Side-chain changes in a minibinder against steroid delta-isomerase

The target is a bacterial steroid delta-isomerase: MPSHEDKVRVVETYIAAFAKGDPEAVVALFAEDATVEDPVGSPAHHGRDAIRAFYVASMATGAKLTLEGPVRTTADYAAFAFSVSLNYGGEKRVDVIDTFRFDEAGKVIEMRAYFGPDNMQGF

The starting design is an 86-residue minibinder: SKAAERMKSFLTIKYRLIAKFATDEAVEQLLEFAIWAVKQVKSRKVAEKALEVLEEVKEELRKRGNEEMVKKAEEAEEEIRKIMEQ

This is the structural model for those sequences.
């Protein structure tokens, strides 16, 4: 299992990848058979091909992520609040909580993103 | 409502981005998202926007000769109409 510091580093890498517009940096964080449920309640994206497609599209918005407080961790989870900002026909913001579940190798095996319409501004 | 307007705007953004990256995975994600958006807000405005978006997606898919994904888009449209009949 990754340490607290290892899990925080994964979160920081994830956020930094959006600043760079680098979807491969995000994909590299995931296990080969990982899932992304974004937002929670929608069908999950399974495996690296679907995850890559999701983050390529997400980054094409020009979205930037800002961490909003400390990363919380358990033995195998990280949970963190962040905001998404983008300018697409005006400034837009989404307030999100993500959870990551880690496998024993320290790869993200499950990502879930919590937000809905009430967390969106400028849309 | 504000939720409906926000969801319409988000759906529009997702469509424009998917058209740029047009893999089968990206198209499937848009179809699934459109159905979810209609379920989440359950507004005629969101449903009408979703159907408009899917018609534009079908036009692009036909230009590319992607008949399999056109069929999936038609199935998503039917699902959206069934949701709105409830």
């Amino acid at each position: 299992m990754p340490s607290h510091e290892d899990k925080v580093r994964v979160v920081e890498t994830y956020i930094a990848a959006f600043a760079k517009g680098d979807p491969e940096a995000v994909v590299a964080l995931f296990a080969e058979d990982a899932t992304v449920e974004d937002p929670v309640g929608s069908p999950a994206h399974h495996g690296r091909d679907a995850i890559r497609a999701f983050y390529v599209a997400s980054m094409a918005t020009g979205a930037k992520l800002t961490l909003e407080g400390p990363v919380r961790t358990t033995a195998d989870y990280a949970a963190f609040a962040f905001s998404v900002s983008l300018n697409y026909g005006g400034e837009k913001r989404v307030d999100v909580i993500d959870t990551f579940r880690f496998d024993e190798a320290g790869k993200v095996i499950e990502m879930r993103a919590y937000f809905g319409p009430d967390n969106m501004q400028g849309f | 409502s504000k939720a409906a307007e926000r969801m319409k705007s988000f759906l529009t953004i997702k469509y424009r981005l998917i058209a740029k990256f047009a893999t089968d995975e990206a198209v499937e994600q848009l179809l699934e998202f459109a159905i979810w958006a209609v379920k989440q807000v359950k507004s005629r405005k969101v449903a009408e926007k979703a159907l408009e978006v899917l018609e534009e997606v079908k036009e692009e898919l036909r230009k590319r000769g992607n008949e399999e994904m056109v069929k999936k888009a038609e199935e998503a449209e039917e699902e959206i109409r069934k949701i709105m009949e409830q």

All structures and outcomes described here are computed predictions, not experimental measurements.

The first step is p.Phe21Val. In the binder's first helix, Phe21 rests against Val56 and Ala60 of a target helix. Under this mutation, predicted binding is essentially unaffected, and the starting sequence remains the working design. Valine meets target Ala57 instead, while binder Phe33 gains contact with target Pro39. The aromatic ring appears dispensable.

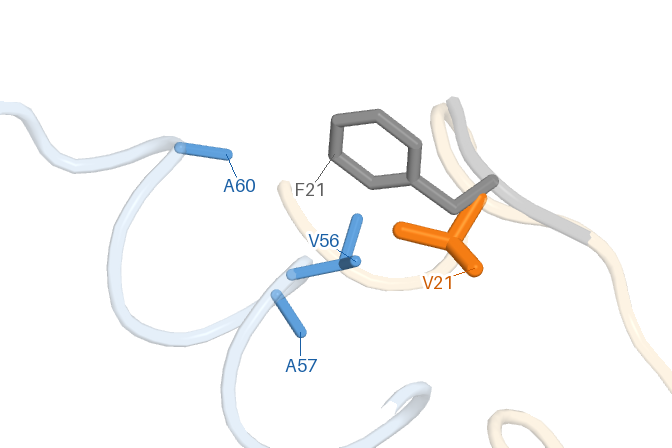
Close-up of p.Phe21Val with target Val56, Ala57 and Ala60, showing the old side chain in gray, the new one in orange and target residues in blue. Only one of the repeated predictions is pictured each time, with dashes for its possible hydrogen bonds; the description keeps to bonds found in a majority of the models.

Next comes p.Ile13Phe, in the same helix, where Ile13 lies against target Tyr88, Lys92 and Phe123. All told, the variant is predicted to bind more weakly, and it is dropped. No reliable placement emerges for the phenylalanine, so contacts cannot explain the result. A rigid ring may simply fit poorly where a branched aliphatic chain sits.

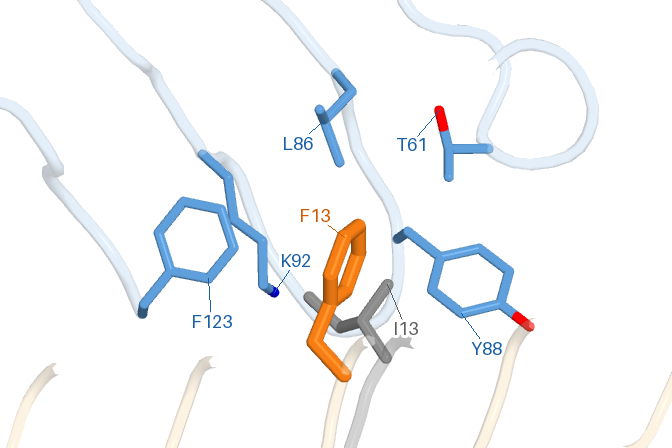
p.Ile13Phe with target Tyr88, Lys92 and Phe123.

The third step combines p.Thr12Glu and p.Leu17Gly. Binder Thr12 has no persistent partner, while Leu17 touches target Ala60 and Thr61. The predicted consequence for complex formation is a gain, and both mutations enter the working design. Glu12 lies against target Tyr88 and hydrogen-bonds to it. Gly17 only grazes the target helix, but binder Ile13 now also reaches target Thr61 and Leu86. Removing the leucine may let the surfaces settle closer, although the two mutations cannot be credited separately.

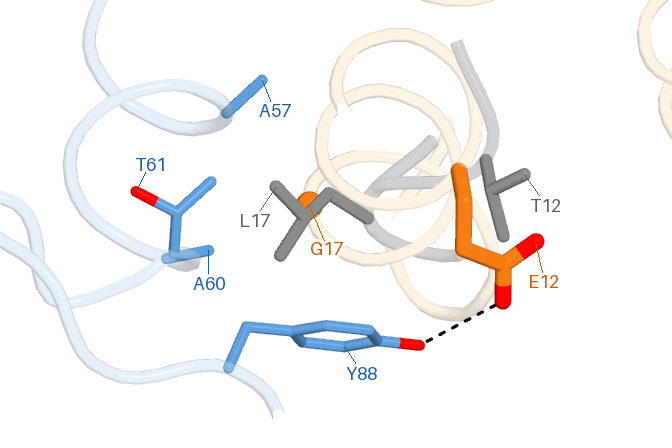
p.Leu17Gly and p.Thr12Glu with target Ala57, Ala60, Thr61 and Tyr88.

In p.Lys14Arg, the binder residue replaced only brushes target Phe54. Compared with the working design, predicted binding is a tie, and Lys14 stays. Arginine makes fuller contact with Phe54, as its flat guanidinium group can with an aromatic ring, but this seems to add little.

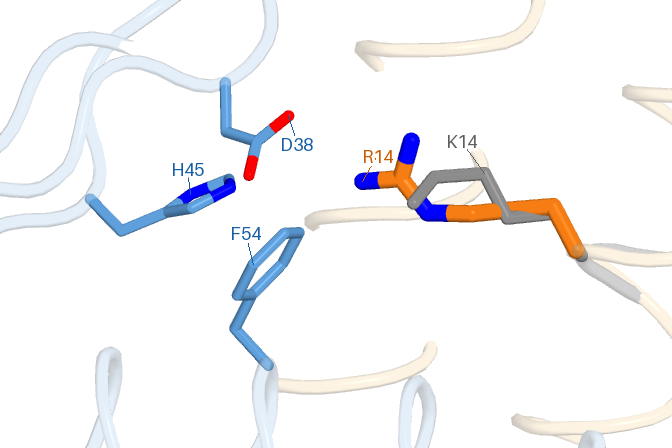
p.Lys14Arg with target Asp38, His45 and Phe54.

The following step pairs p.Ile13Glu with p.Gly17Val. Ile13 is surrounded by target Thr61, Leu86, Tyr88, Lys92 and Phe123, and Gly17 skims Ala57, Ala60 and Thr61. Under these mutations, modelled binding is worse, and neither is kept. Glu13 retains only Tyr88. Val17 touches Ala60, Thr61 and Tyr88, but binder Glu12 loses its hold on that tyrosine. A carboxylate in a largely nonpolar site and renewed bulk at position 17 are both plausible causes.

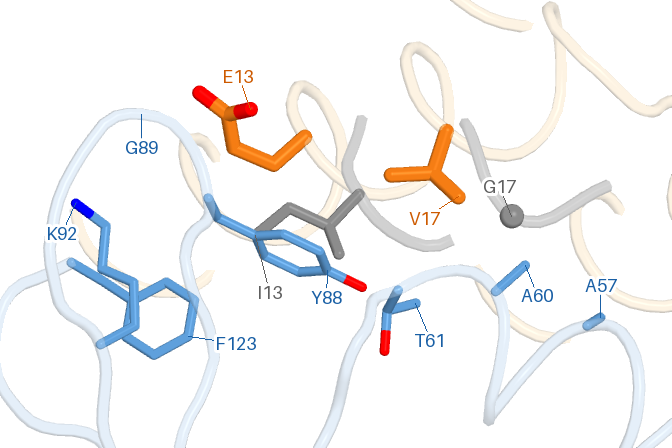
p.Ile13Glu and p.Gly17Val with target Ala57, Ala60, Thr61, Tyr88, Lys92 and Phe123.

The mutation p.Phe10Arg changes a first-helix residue that nestles against target Phe115, Met120 and Phe123. All told, this variant is expected to bind far more weakly, and Phe10 is retained. Arginine keeps only Met120, and contacts from binder Met7 to target Pro117 and from binder Glu32 to target Pro43 disappear. A flexible, charged chain is probably a poor substitute for a ring in this hydrophobic cluster.

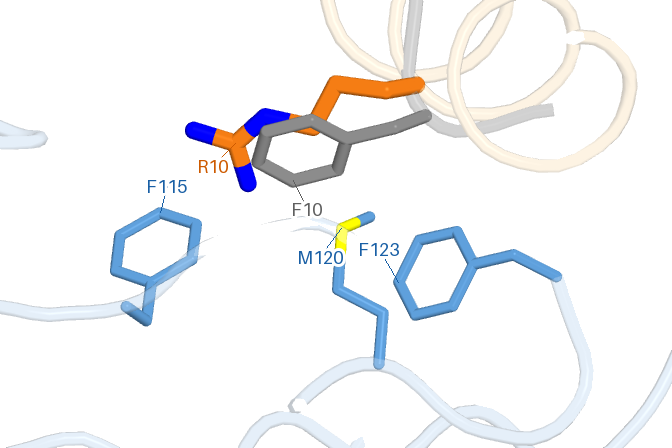
p.Phe10Arg with target Phe115, Met120 and Phe123.

Position 21 is revisited with p.Phe21Ala. In the current working design, Phe21 no longer has a consistent target contact. The computed effect on complex formation is a gain, and Ala21 is carried forward. Its methyl group meets target Ala57, and neighbouring binder Lys20 now lies against target Ala60 and hydrogen-bonds to its backbone. A small side chain probably lets this end of the helix approach the alanine-rich surface. The neutral valine result came from a different background, so the two are not strictly comparable.

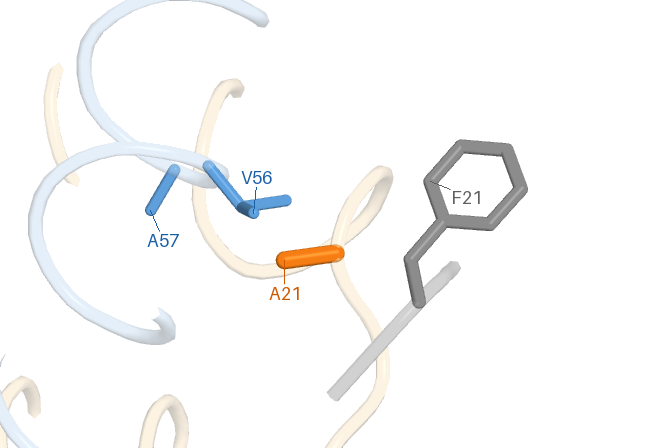
p.Phe21Ala with target Val56 and Ala57.

The next step, p.Lys20Trp, replaces the lysine that has just engaged target Ala60. In predicted binding, the advantage goes to the working design, which keeps Lys20. Tryptophan still touches Ala60 but makes no hydrogen bond. A flexible amine can probably reach a backbone carbonyl more readily than a bulky indole can.

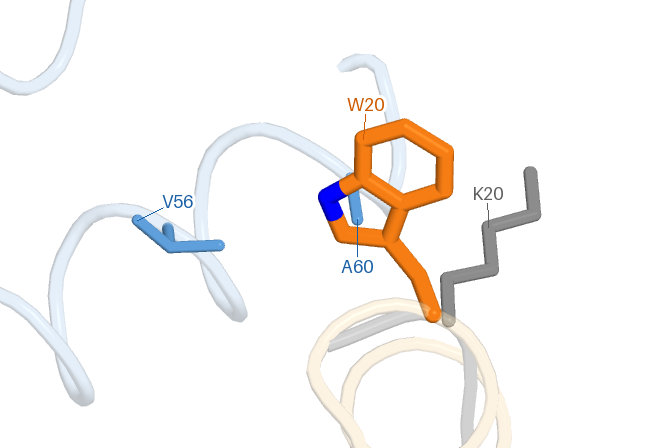
p.Lys20Trp with target Val56 and Ala60.

With p.Phe10Tyr, a hydroxyl is added to the binder ring that contacts target Phe115, Met120 and Phe123. Under this mutation, modelled binding is about the same, and the working design stands. Tyrosine preserves all these contacts, and binder Arg16 gains a hydrogen bond to target Tyr88. Taken with the arginine result, this suggests that the ring matters and the hydroxyl is merely tolerated.

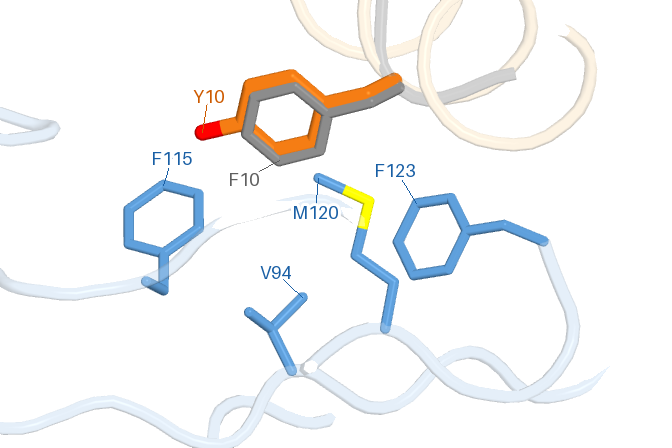
p.Phe10Tyr with target Val94, Phe115, Met120 and Phe123.

The pair p.Glu12Thr and p.Gly17Leu restores two starting residues. Beforehand, Glu12 hydrogen-bonds to target Tyr88 and Gly17 sits lightly against the target helix. All told, the variant is predicted to bind much more weakly, and it is discarded. Thr12 finds no lasting partner. Leu17 regains target Ala60 and Thr61, but binder Ile13 loses Thr61 and Leu86, and Lys20 loses its backbone hydrogen bond. This fits the idea that leucine props the helices apart, though the loss of Glu12 may matter as well.

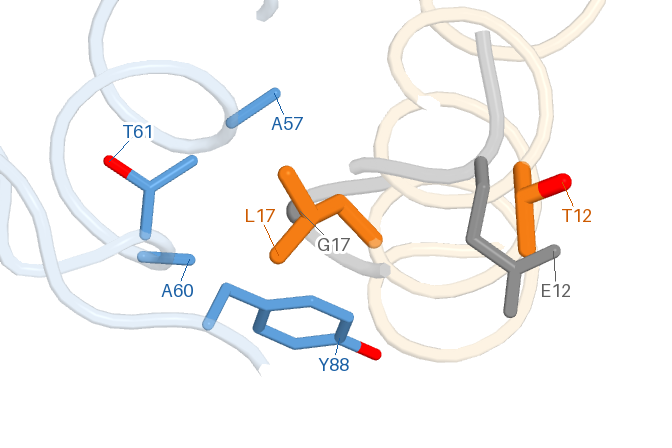
p.Gly17Leu and p.Glu12Thr with target Ala57, Ala60, Thr61 and Tyr88.

In the binder's second helix, p.Phe33Gln alters a residue with only glancing contact to target Pro39. The predicted consequence for the complex is a large loss, so Phe33 stays. Glutamine hydrogen-bonds to the backbone of target Asp38, and further contacts appear elsewhere, so the interface contacts do not account for the result. The phenylalanine may instead support the binder's own fold.

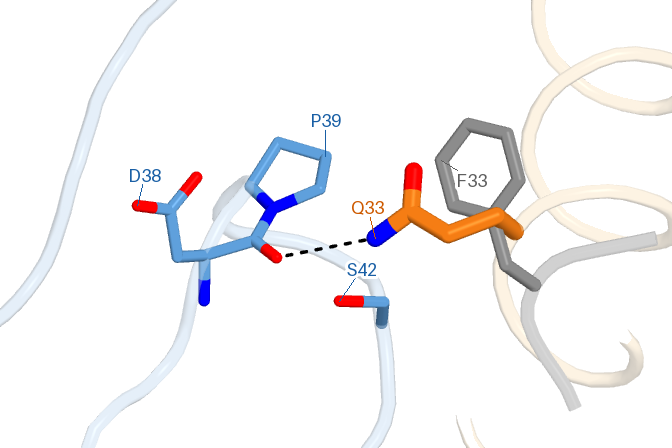
p.Phe33Gln with target Asp38, Pro39 and Ser42.

Another step joins p.Ala21Leu with p.Gln29Glu. Ala21 touches target Ala57, while Gln29, in the second helix, lies against target His45 and Phe54 and hydrogen-bonds to the backbone of Ala50. Predicted binding strongly favors the working design, and both mutations are rejected. Leu21 reaches Val56 and Ala57, but binder Lys20 loses Ala60 altogether. Glu29 keeps its ring neighbours but loses the hydrogen bond, as expected when an amide donor becomes a carboxylate. Either change could be responsible, or both.

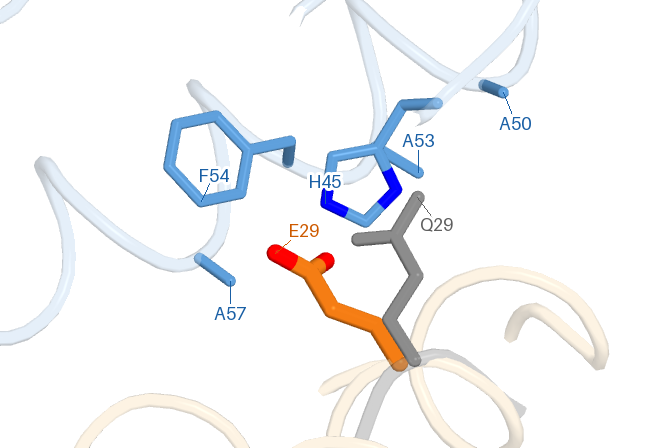
p.Gln29Glu with target His45, Ala50 and Phe54.

Near the binder's amino terminus, p.Arg6His replaces a well-connected residue. Arg6 touches target Pro117, Met120 and Phe123, hydrogen-bonds to the backbones of Pro117 and Met120, and forms a salt bridge with Asp118. Under this mutation, predicted binding is worse, and Arg6 remains. Histidine keeps only packing against Pro117 and Met120, while binder Met7 loses Pro117 and Phe10 loses Phe123. It probably lacks the reach and the array of donors needed to hold this loop.

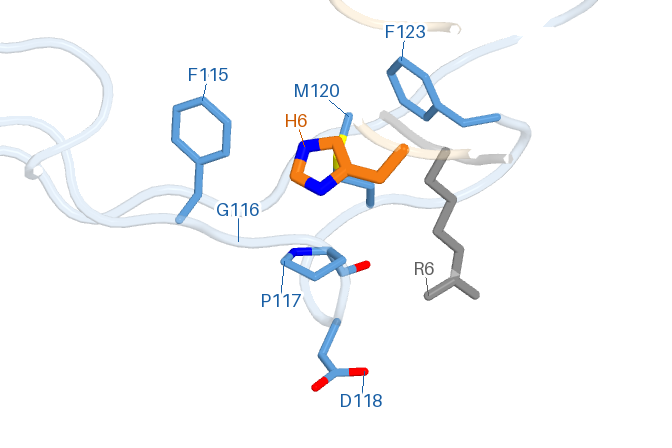
p.Arg6His with target Pro117, Asp118, Met120 and Phe123.

The mutation p.Glu25Ile lies in the second helix, where Glu25 makes only faint contact with target Asp49, Ala50 and Ala53. All told, the variant is predicted to bind more strongly, and it becomes the working design. Isoleucine sits firmly against those same residues. The likely benefit is twofold: a negative charge is removed from beside Asp49, and a nonpolar side chain covers the alanine methyl groups.

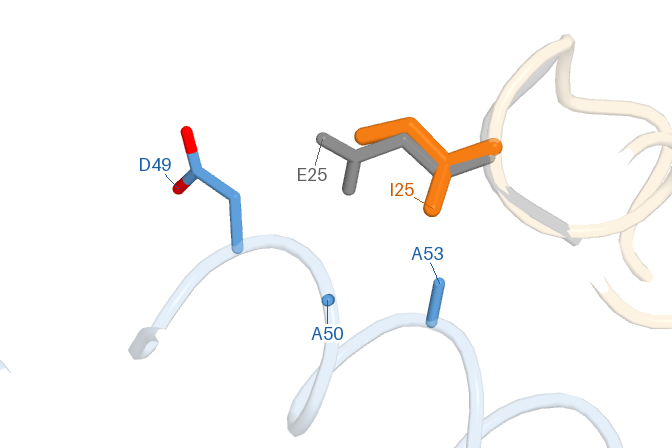
p.Glu25Ile with target Asp49, Ala50 and Ala53.

Further along that helix comes p.Trp36Thr. Trp36 spans target Pro39, Gly41 and Ser42 and hydrogen-bonds to the Gly41 backbone. The modelled effect on complex formation is a loss, and the tryptophan is kept. Threonine reaches only Ser42, although binder Phe33 gains contact with Pro39. The indole seems to suit this loop by offering a broad face and a hydrogen-bond donor together.

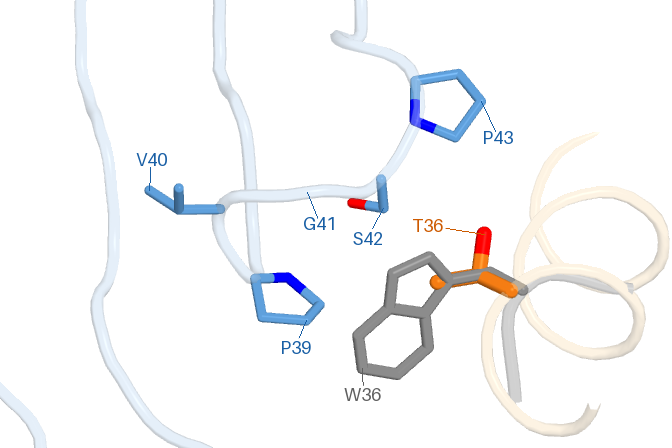
p.Trp36Thr with target Pro39, Gly41 and Ser42.

The next step makes p.Arg6Met and p.Arg16Ile together. Arg6 grips the target loop around Pro117, and Arg16 lies against target Tyr88 and hydrogen-bonds to it. In predicted binding, the working design has the advantage, and both arginines stay. Met6 touches Pro117 and Met120, and Ile16 touches Tyr88, but neither side chain can donate a hydrogen bond. Binder Ala3 and Met7 also lose Pro117, and Phe10 loses Phe123. The resemblance to the histidine variant points toward position 6, without excluding position 16.

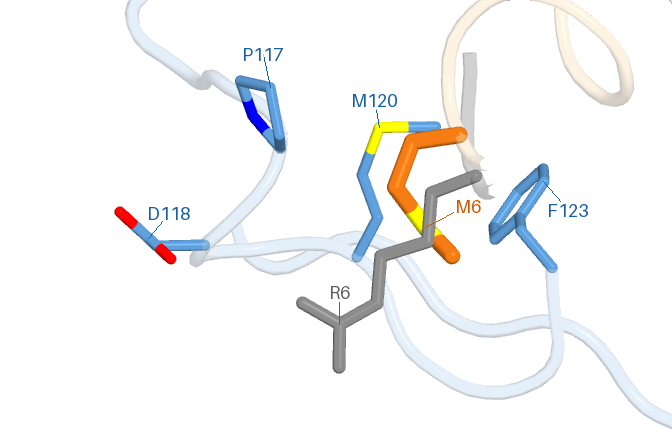
p.Arg6Met with target Pro117, Asp118, Met120 and Phe123.

In p.Glu12Ile, the binder's hydrogen-bonding partner for target Tyr88 is changed on its own. Under this mutation, computed binding is worse, and Glu12 is retained. Isoleucine still touches the tyrosine but cannot bond to it. Elsewhere, binder Arg6 loses packing against target Pro117, and Trp36 loses its hydrogen bond to target Gly41. Nonpolar contact alone appears insufficient at position 12.

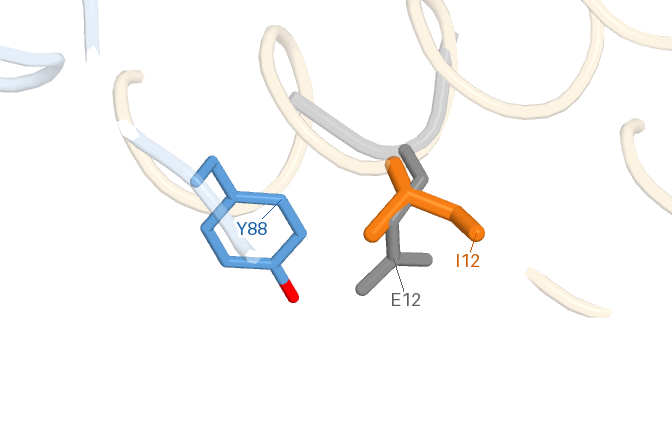
p.Glu12Ile with target Tyr88.

The mutation p.Val41Tyr concerns a second-helix binder residue with no regular target contact. All told, the variant is expected to bind more strongly, and Tyr41 joins the working design. The longer side chain reaches target Pro117, although binder Arg6 gives up its hydrogen bond to the Met120 backbone. Aromatic rings associate well with proline, and this new contact probably outweighs the loss.

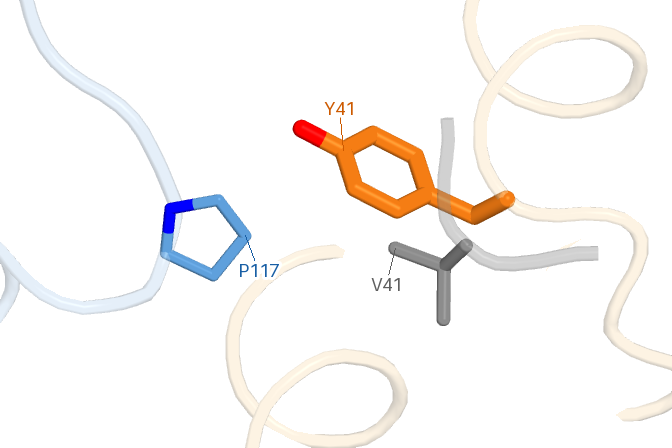
p.Val41Tyr with target Pro117.

With p.Glu32Asp, a binder side chain resting against target Pro43 is shortened by one methylene group. The predicted consequence for complex formation is no appreciable difference, and Glu32 stays. Aspartate keeps the same contact, suggesting that exact length matters little here.

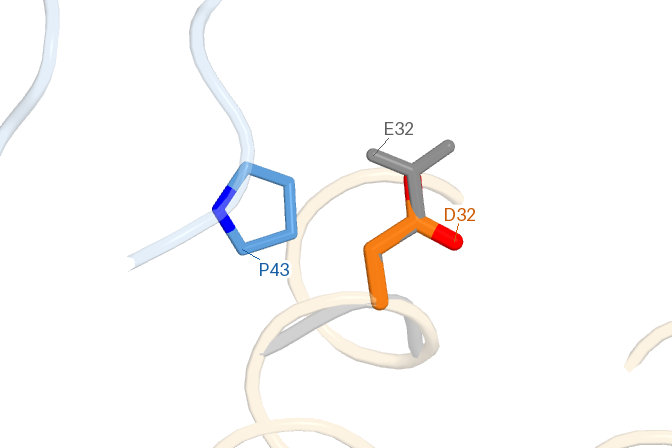
p.Glu32Asp with target Pro43.

The best design overall carries p.Thr12Glu, p.Leu17Gly, p.Phe21Ala, p.Glu25Ile and p.Val41Tyr. It is predicted to bind far better than the starting design, with a confidently modelled interface.

Its sequence is: SKAAERMKSFLEIKYRGIAKAATDIAVEQLLEFAIWAVKQYKSRKVAEKALEVLEEVKEELRKRGNEEMVKKAEEAEEEIRKIMEQ

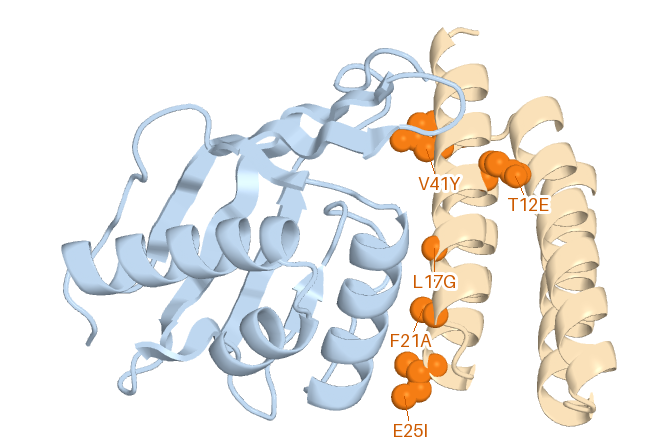
The whole final complex, with the target in pale blue, the binder in pale orange and side chains that differ from the start as orange spheres.

Along the binder's first helix, the predictions favor an aromatic ring at position 10, phenylalanine or tyrosine, against target Phe115, Met120 and Phe123, and isoleucine at 13 among target Thr61, Leu86, Tyr88, Lys92 and Phe123. Polar residues flank this core: Arg6 at the target's Pro117 loop, Glu12 bonded to target Tyr88, and Lys20 beside target Ala60. Facing target Ala57 to Thr61, the favored design has glycine at 17 and alanine at 21, though Gly17 is never tested alone.

Along the second helix, the predictions favor nonpolar Ile25 over target Ala50 and Ala53, Trp36 across the target loop from Pro39 to Pro43, and Tyr41 against target Pro117. Phe33 is worth keeping despite its slight contact, as is probably the amide donor of Gln29. Positions 14 and 32 tolerate conservative exchanges.

The predictions argue against charge in the hydrophobic core, a ring at 13 or 20, an acidic side chain beside target Asp49, and the removal of hydrogen-bonding groups at 6, 12 and 36. More tentatively, they disfavor bulk at 17 and 21, where leaving room appears to help neighbouring residues reach the target.